# Fitting a minibinder to a bacterial NIPSNAP domain-containing protein

The site on this bacterial NIPSNAP domain-containing protein poses a problem of mixed chemistry. Its largely helical surface interleaves oily side chains with polar and charged ones, so a binder must cover the former without stranding the latter away from water or a hydrogen-bond partner.

Target sequence: MILVRNIFQLEFGKAREAKELWKEGKMLIVSSNKQPYRVLFDLTGDSYTMVLEMTFDSLAHFETSAQENMASLEWKSWYQKFIPLCKSGRREIFTIQEESK

Starting binder: SKGGKFSEAEKKEIFKKIHGFYKKADEILLVKDEKEKRKQFKALAKKVMKAYKKNTGEEFIYKGMSVDDMNAKELLSAILEALQKLLEFVMHN

Predicted structure:
């Protein structure tokens, strides 16, 4: 099991728009992956930070999920709306050694 | 093929190869001996970089480093970044 963490720095003042756009697109992004996900926004630290964490069985599972999304016209349309809200993004990948509950 | 469009058949073959590289990385992650894991990631990184150059026409360079100087974590990071960029290149050409 792996955790993929996408960390987006949003354009100033775009947090509300990003939240609404996520509500529109979440089924497109997570429907091909039945594993847990989490969406986070800064409470402290750098303002306008949005984090999307998704769990996958393996790197190959993550790749298959990414390819399915990129082949989708609906995902592409959603992504075109999302990109302008972001100043930058980065990705961290972890092995999951233990989860409670 | 650099800057040109891939046929649908070519895209399918490249995507299959990319998927195979990800599966190989999953296998190498299970290697318990750290020296052997690094050796296998180094071999995989060279294959990925060769595939990147073949399909994009450009060298993939990770943070200005030679694969010979990378540890296992750096090698895996380079592999994943190269594969992501290769996928994006093929999807848009």
């Amino acid at each position: 099991m792996i955790l993929v963490r996408n960390i987006f720095q949003l354009e100033f003042g775009k947090a509300r728009e990003a939240k609404e756009l996520w509500k529109e697109g979440k089924m497109l992004i997570v429907s091909s992956n039945k594993q847990p996900y989490r969406v986070l926004f800064d409470l402290t630290g750098d303002s306008y930070t949005m984090v999307l964490e998704m769990t996958f069985d393996s790197l190959a599972h993550f790749e298959t999920s990414a390819q399915e999304n990129m082949a989708s016209l609906e995902w592409k349309s959603w992504y075109q709306k999302f990109i302008p809200l972001c100043k930058s993004g980065r990705r961290e990948i972890f092995t999951i050694q233990e989860e409670s509950k | 093929s650099k800057g040109g469009k891939f046929s649908e058949a070519e895209k399918k073959e490249i995507f299959k190869k990319i998927h195979g590289f990800y599966k190989k990385a999953d296998e190498i992650l299970l290697v318990k001996d750290e020296k052997e894991k690094r050796k296998q990631f180094k071999a995989l990184a060279k294959k990925v970089m060769k595939a990147y150059k073949k399909n994009t026409g450009e060298e993939f360079i990770y943070k200005g480093m030679s694969v010979d100087d990378m540890n296992a974590k750096e090698l895996l990071s380079a592999i994943l970044e190269a594969l992501q960029k290769l996928l994006e290149f093929v999807m848009h050409n």

Every structure and change in binding here is computed, not measured. Each round alters the parent sequence, the best design so far, which stays unchanged unless substitutions are said to carry forward. Residues are the binder's unless marked as the target's.

## Round 1

How does F15→L + A51→F + L87→F + E88→I alter the interaction?

Prediction: It is enhanced, and all four carry forward. F87 keeps leucine's contacts with target Q67 and M70, L15 only grazes the target, and F51 and I88 make no lasting contact. M91 also leaves target M70, so the contacts do not explain the gain.

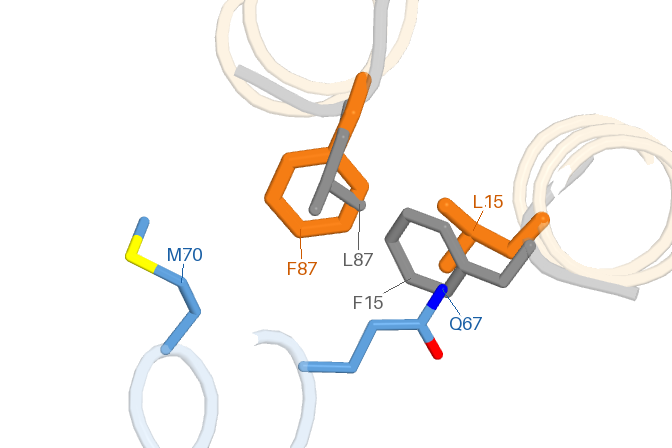
L87→F and F15→L near target Q67 and M70, with old side chains gray, new ones orange and target residues blue. Dashes in these pictures mark polar contacts in a single prediction; some don't hold up in repeat predictions, and the text doesn't count them.

## Round 2

Before L15→F + K42→L + F87→M + I88→E is ordered, does it hurt binding?

Prediction: No, it is essentially neutral. F15 and M91 regain their starting contacts, while positions 42 and 88 stay clear. M87 covers target E63, Q67 and M70, suggesting that position 87 accepts several hydrophobic shapes.

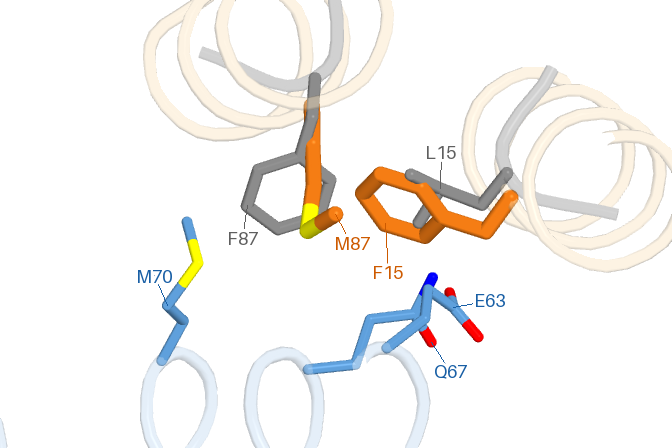
F87→M and L15→F beside target E63, Q67 and M70.

## Round 3

Does L15→M + A25→Q + D26→N + L76→R help, hurt or do neither?

Prediction: It hurts badly, leaving no reliable binding arrangement. In the parent sequence, D26 hydrogen-bonds to the backbone of target L59 and A60 at a helix's start, where negative charge is generally favorable. Neutral asparagine may suit this less well, though all four changes are suspects.

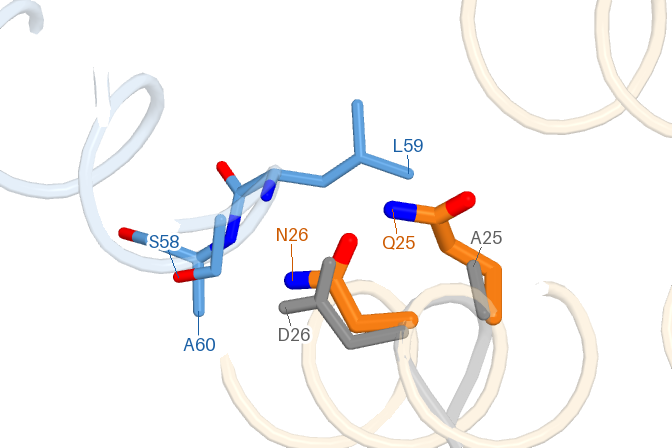
D26→N and A25→Q overlaid on the parent's pose, with target S58, L59 and A60.

## Round 4

Gain, loss or no change from L75→A + Q84→G?

Prediction: No appreciable change. Position 75 has no stable target contact, and glycine removes only a glancing touch on target R91. Neither original side chain seems essential.

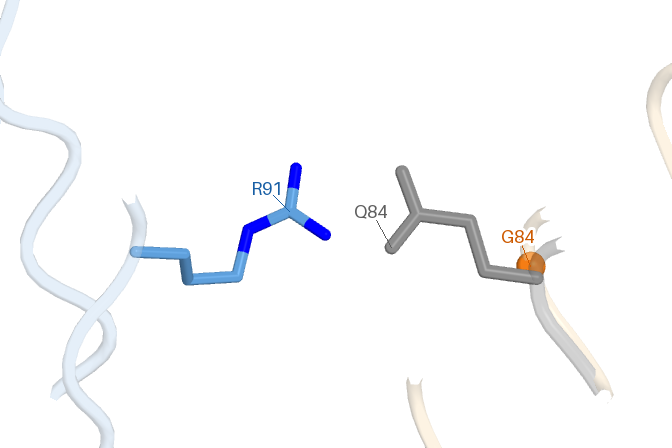
Q84→G beside target R91.

## Round 5

What does L15→K + K23→R + L29→F + L76→K do to the interaction?

Prediction: It is greatly diminished, and the binder cannot be placed with confidence. L29 formerly rests against target L59, which L76 also brushes. Extra bulk or charge around that oily side chain may be responsible.

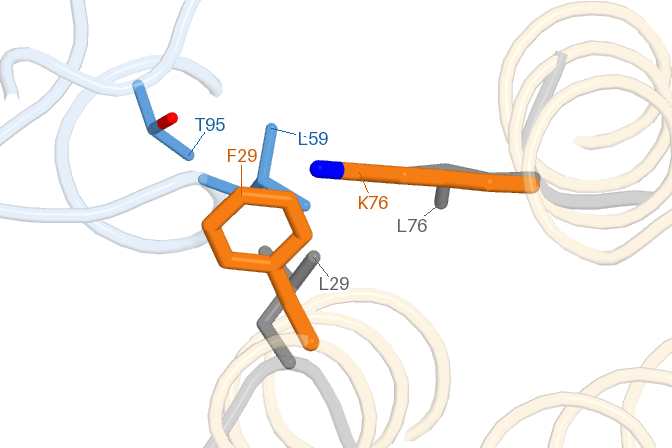
L29→F and L76→K superimposed on the parent's pose, near target L59 and T95.

## Round 6

Would K5→S + F41→L + M49→K + I88→F harm binding?

Prediction: No, it stays about the same. Positions 5, 41 and 49 lie outside the interface. F88 gains a light touch on target M70 while L29 loses its packing against target L59, with little net effect.

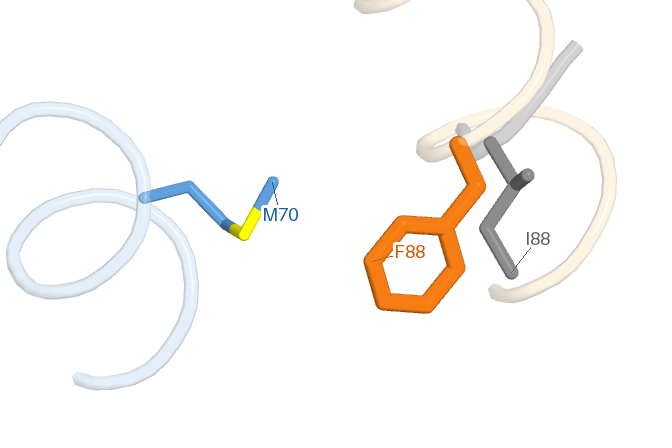
I88→F beside target M70.

## Round 7

How does I18→S + A25→I + L76→Y + F87→L rate: helpful, harmful or neutral?

Prediction: Very harmful, with no dependable complex. The parent's I18 grazes target E63, and F87 covers target Q67 and M70. A25 and L76 border target L59, so enlarging both might crowd it.

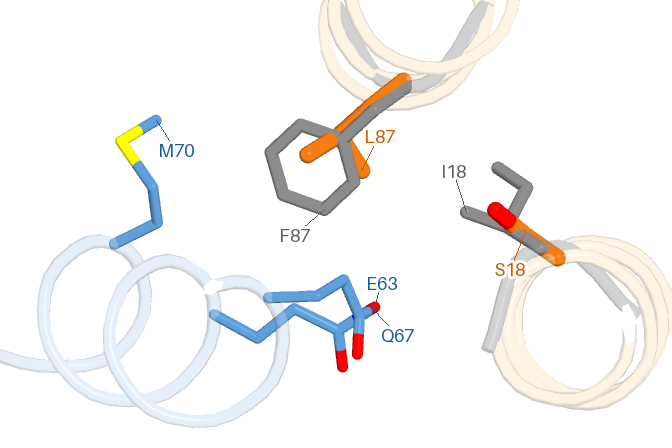
F87→L and I18→S laid over the parent's pose, with target E63, Q67 and M70.

## Round 8

Does K23→D + L29→Y bring a gain, a loss or no change?

Prediction: A loss. Y29 keeps the contact with target L59 and adds target T95, while position 23 still skims target A60. The contacts offer no clear cause, and either the charge reversal or the larger ring could be responsible.

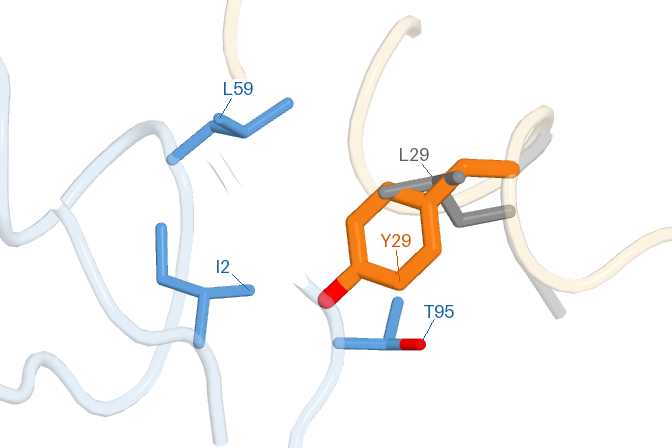
L29→Y among target I2, L59 and T95.

## Round 9

How does the interaction respond to Y22→A + D26→S + L29→Y + F87→M?

Prediction: It weakens sharply, and no convincing placement emerges. Alanine removes the ring covering target L59, A60 and E63, and serine removes the carboxylate facing the target's backbone. Together they plausibly strip helix 1 of its main grip.

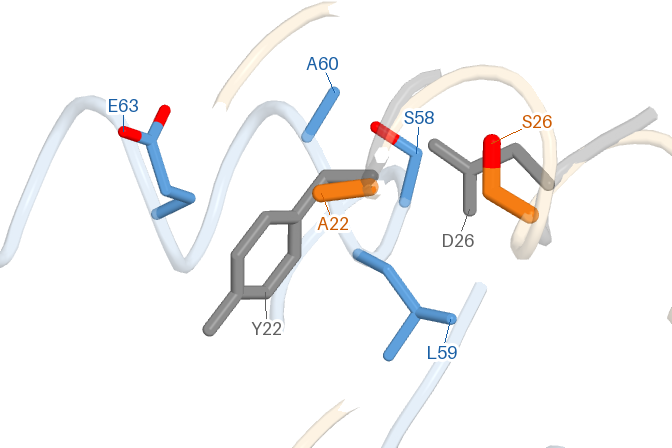
D26→S and Y22→A overlaid on the parent's pose, with target S58, L59, A60 and E63.

## Round 10

Before M91→A + H92→F is ordered, does binding suffer?

Prediction: No, it improves, and both carry forward. Where H92 has no lasting contact, F92 nestles against target W75, K76, Y79 and Q80. A91 meets target M70, and its backbone hydrogen-bonds to target K76. L15 also engages target Q67, although K11 nears the like-charged target K76. A phenyl ring among aromatic neighbors is a plausible benefit, but neither substitution is tested alone.

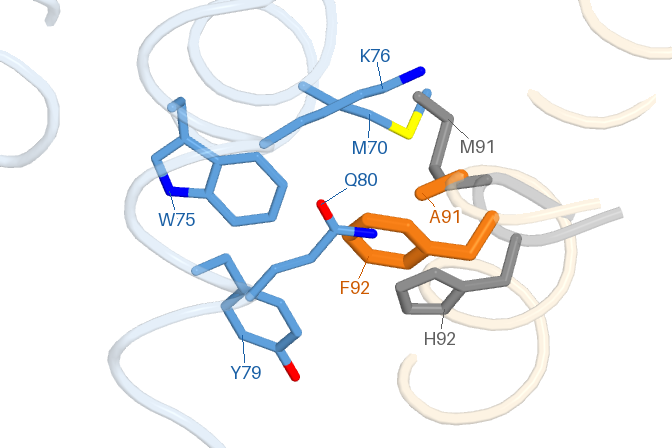
H92→F and M91→A with target M70, W75, K76, Y79 and Q80, the old binder overlaid on the new pose.

## Round 11

Is Y22→V + L76→V + A91→V + F92→W helpful, harmful or neutral?

Prediction: Strongly harmful. W92 hydrogen-bonds to the backbone of target M70 but loses target Y79 and Q80. V91 gives up the bond to target K76, and V22 no longer reaches target F62. The bulkier pair at 91 and 92 may fit poorly.

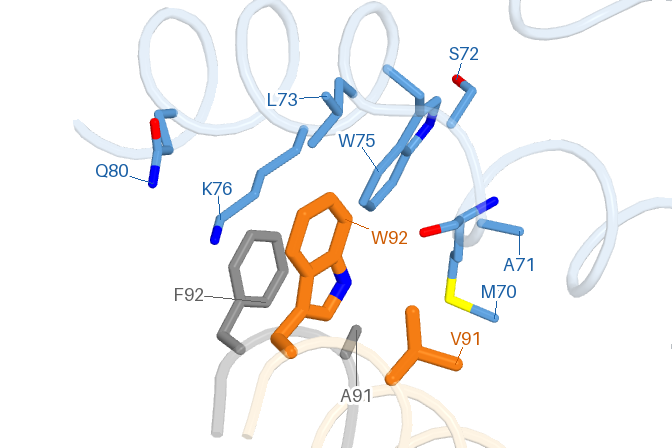
F92→W and A91→V near target M70, A71, W75, K76 and Q80.

## Round 12

Gain, loss or no change from L15→F + Y22→R + A25→P + L76→I?

Prediction: A large loss, with no trustworthy bound structure. Arginine replaces the ring lying against target L59, F62 and E63, and proline, lacking a backbone NH, may distort helix 1.

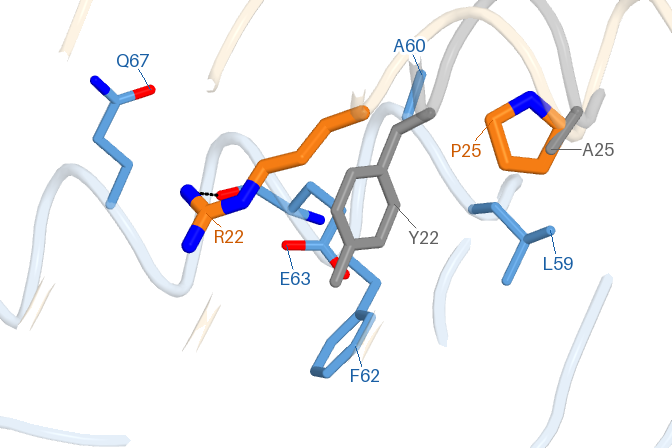
Y22→R and A25→P near target L59, A60, F62 and E63.

## Round 13

How does D26→E + L76→F + L80→M + I88→Y change the interaction?

Prediction: It is much diminished. E26 keeps the backbone bond to target L59 but loses the one to target A60, perhaps because it is too long. M80 retains target L59, and the added packing by F76 and Y88 does not rescue the design.

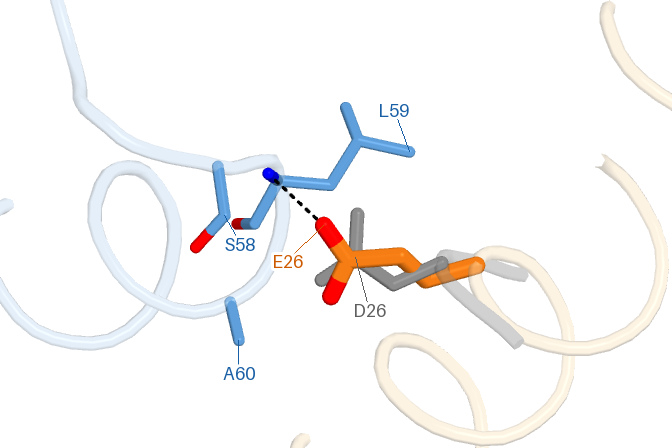
D26→E beside target S58, L59 and A60.

## Round 14

Would Y22→F + K54→A + L75→A + F87→L cost any binding?

Prediction: No, it helps, and all four carry forward. F22 keeps target L59 and E63 and trades target F62 for A60, suggesting that the hydroxyl is dispensable. L87 retains target Q67 and M70, while both alanines stay off the interface. Q84 now rests on target R91 and I88 on target M70, but no single substitution can be credited.

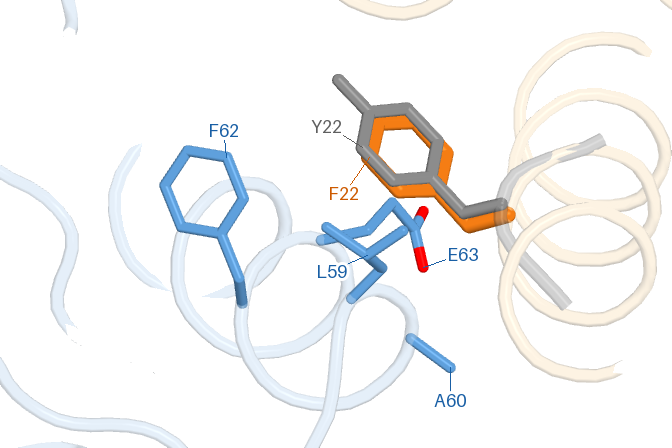
Y22→F among target L59, A60, F62 and E63.

## Round 15

Does L15→V + I18→L + K23→R + A91→L help, hurt or do neither?

Prediction: It hurts considerably. L18 loosens the packing against target E63, yet V15 and R23 preserve their predecessors' contacts, and L91 adds target M70. These modest shifts do not account for so large a drop.

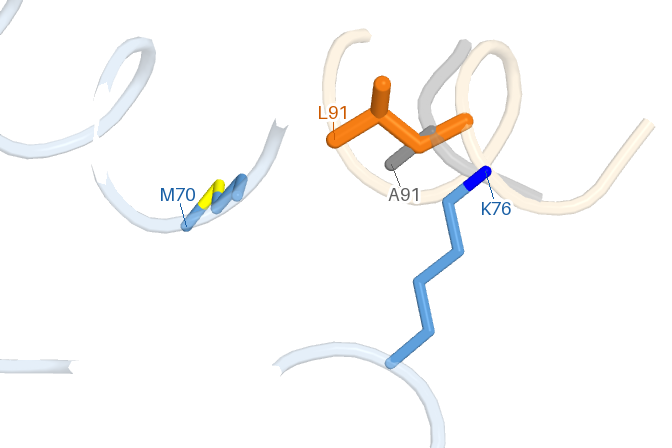
A91→L beside target M70 and K76.

## Round 16

Is L15→R + F22→Y + K23→I + L80→W a gain, a loss or neither?

Prediction: A large loss. R15 adds a hydrogen bond to target Q67, while positions 22 and 23 keep their partners. W80 abandons target L59 for target V4, F62, R91 and I93, so its wider reach may come with a poorer fit.

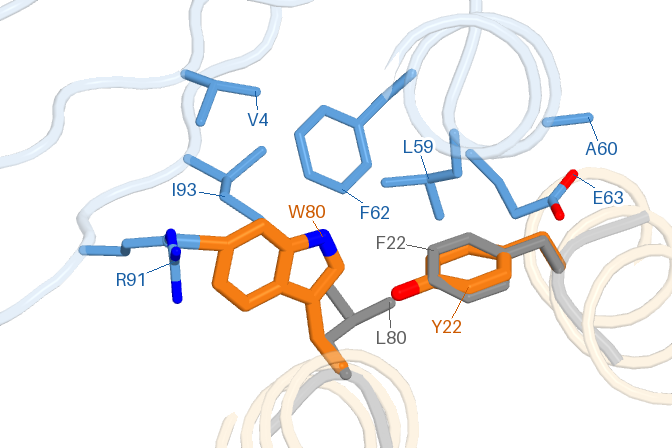
F22→Y and L80→W with target V4, L59, F62, R91 and I93.

## Round 17

What effect does L80→W + Q84→W have on the interaction?

Prediction: It is diminished. W80 keeps target L59 and adds target F62, R91 and I93, while W84 adds target F62 and M70. However, I18 loses its packing on target E63, hinting that the large rings disturb how the helices sit.

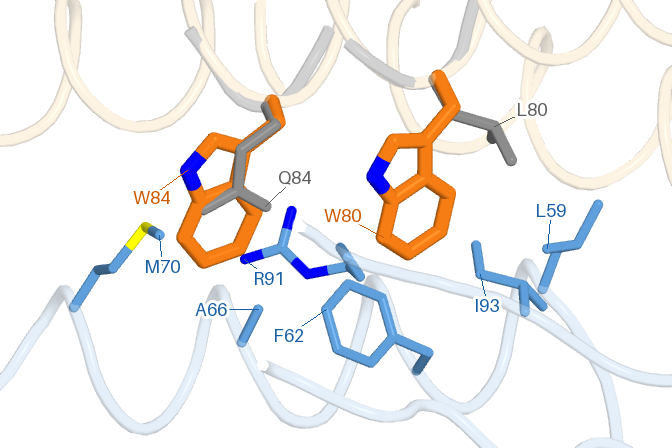
L80→W and Q84→W among target L59, F62, M70, R91 and I93.

## Round 18

Before L15→W + F22→Y + L80→R + L87→I is ordered, does it hurt binding?

Prediction: Yes, severely, and the binder's placement becomes uncertain. Arginine puts a charge where L80 meets target L59, a possible mismatch, though reshaping the contacts with target Q67 at positions 15 and 87 may also matter.

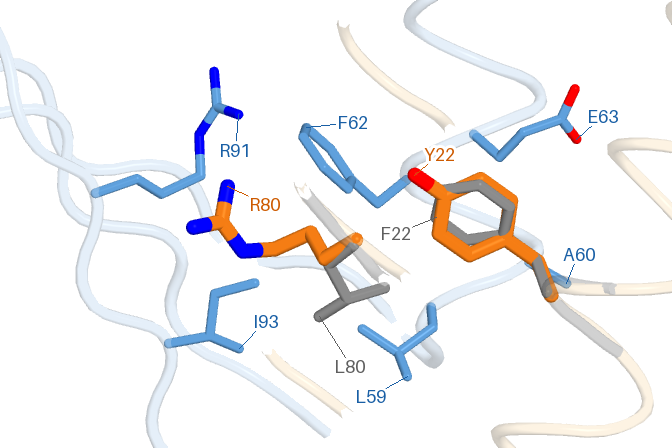
F22→Y and L80→R near target L59, F62, E63 and R91.

## Round 19

How does H19→Y + D26→L rate: helpful, harmful or neutral?

Prediction: Very harmful, with no credible docking. H19 hydrogen-bonds to target E63 in the parent sequence, a geometry tyrosine may not reproduce. Leucine's side chain cannot make D26's bonds to the target backbone at all.

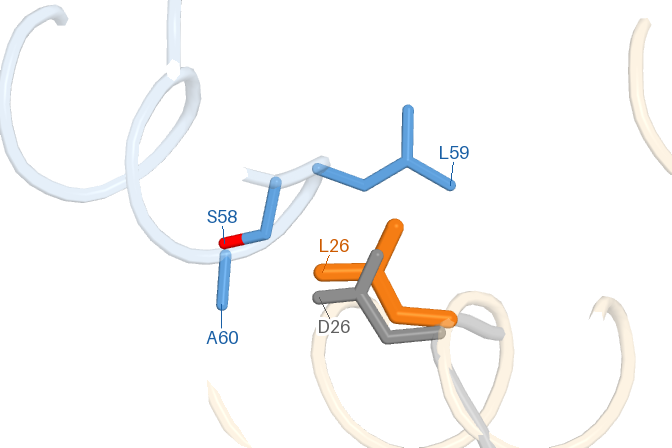
D26→L superimposed on the parent's pose, with target S58, L59 and A60.

## What this target wants

The best design comes from round 14 and includes the substitutions of rounds 1 and 10. It is predicted to bind far better than the start, through a confidently modelled interface.

Final binder: SKGGKFSEAEKKEILKKIHGFFKKADEILLVKDEKEKRKQFKALAKKVMKFYKANTGEEFIYKGMSVDDMNAKEALSAILEALQKLLIFVAFN

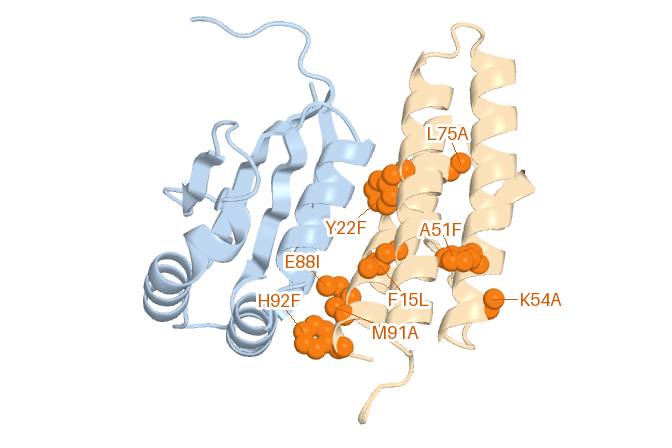
The final complex, with the target pale blue, the binder pale orange and side chains that differ from the start as orange spheres.

On helix 1, the predictions favor aspartate at 26 for the backbone of target L59 and A60, phenylalanine or tyrosine at 22, and H19 and I18 against target E63. Leucines at 29, 76 and 80 suit the surroundings of target L59.

Toward the end of helix 3, they favor leucine, phenylalanine or methionine at 87 over target Q67 and M70, then a small A91 beside F92, which reaches target W75 and Y79.

They disfavor replacing D26, removing the ring at 22, enlarging 91 or 92, and adding charge or bulk around target L59. These are inferences from grouped substitutions, in which extra contacts alone do not reliably improve predicted binding.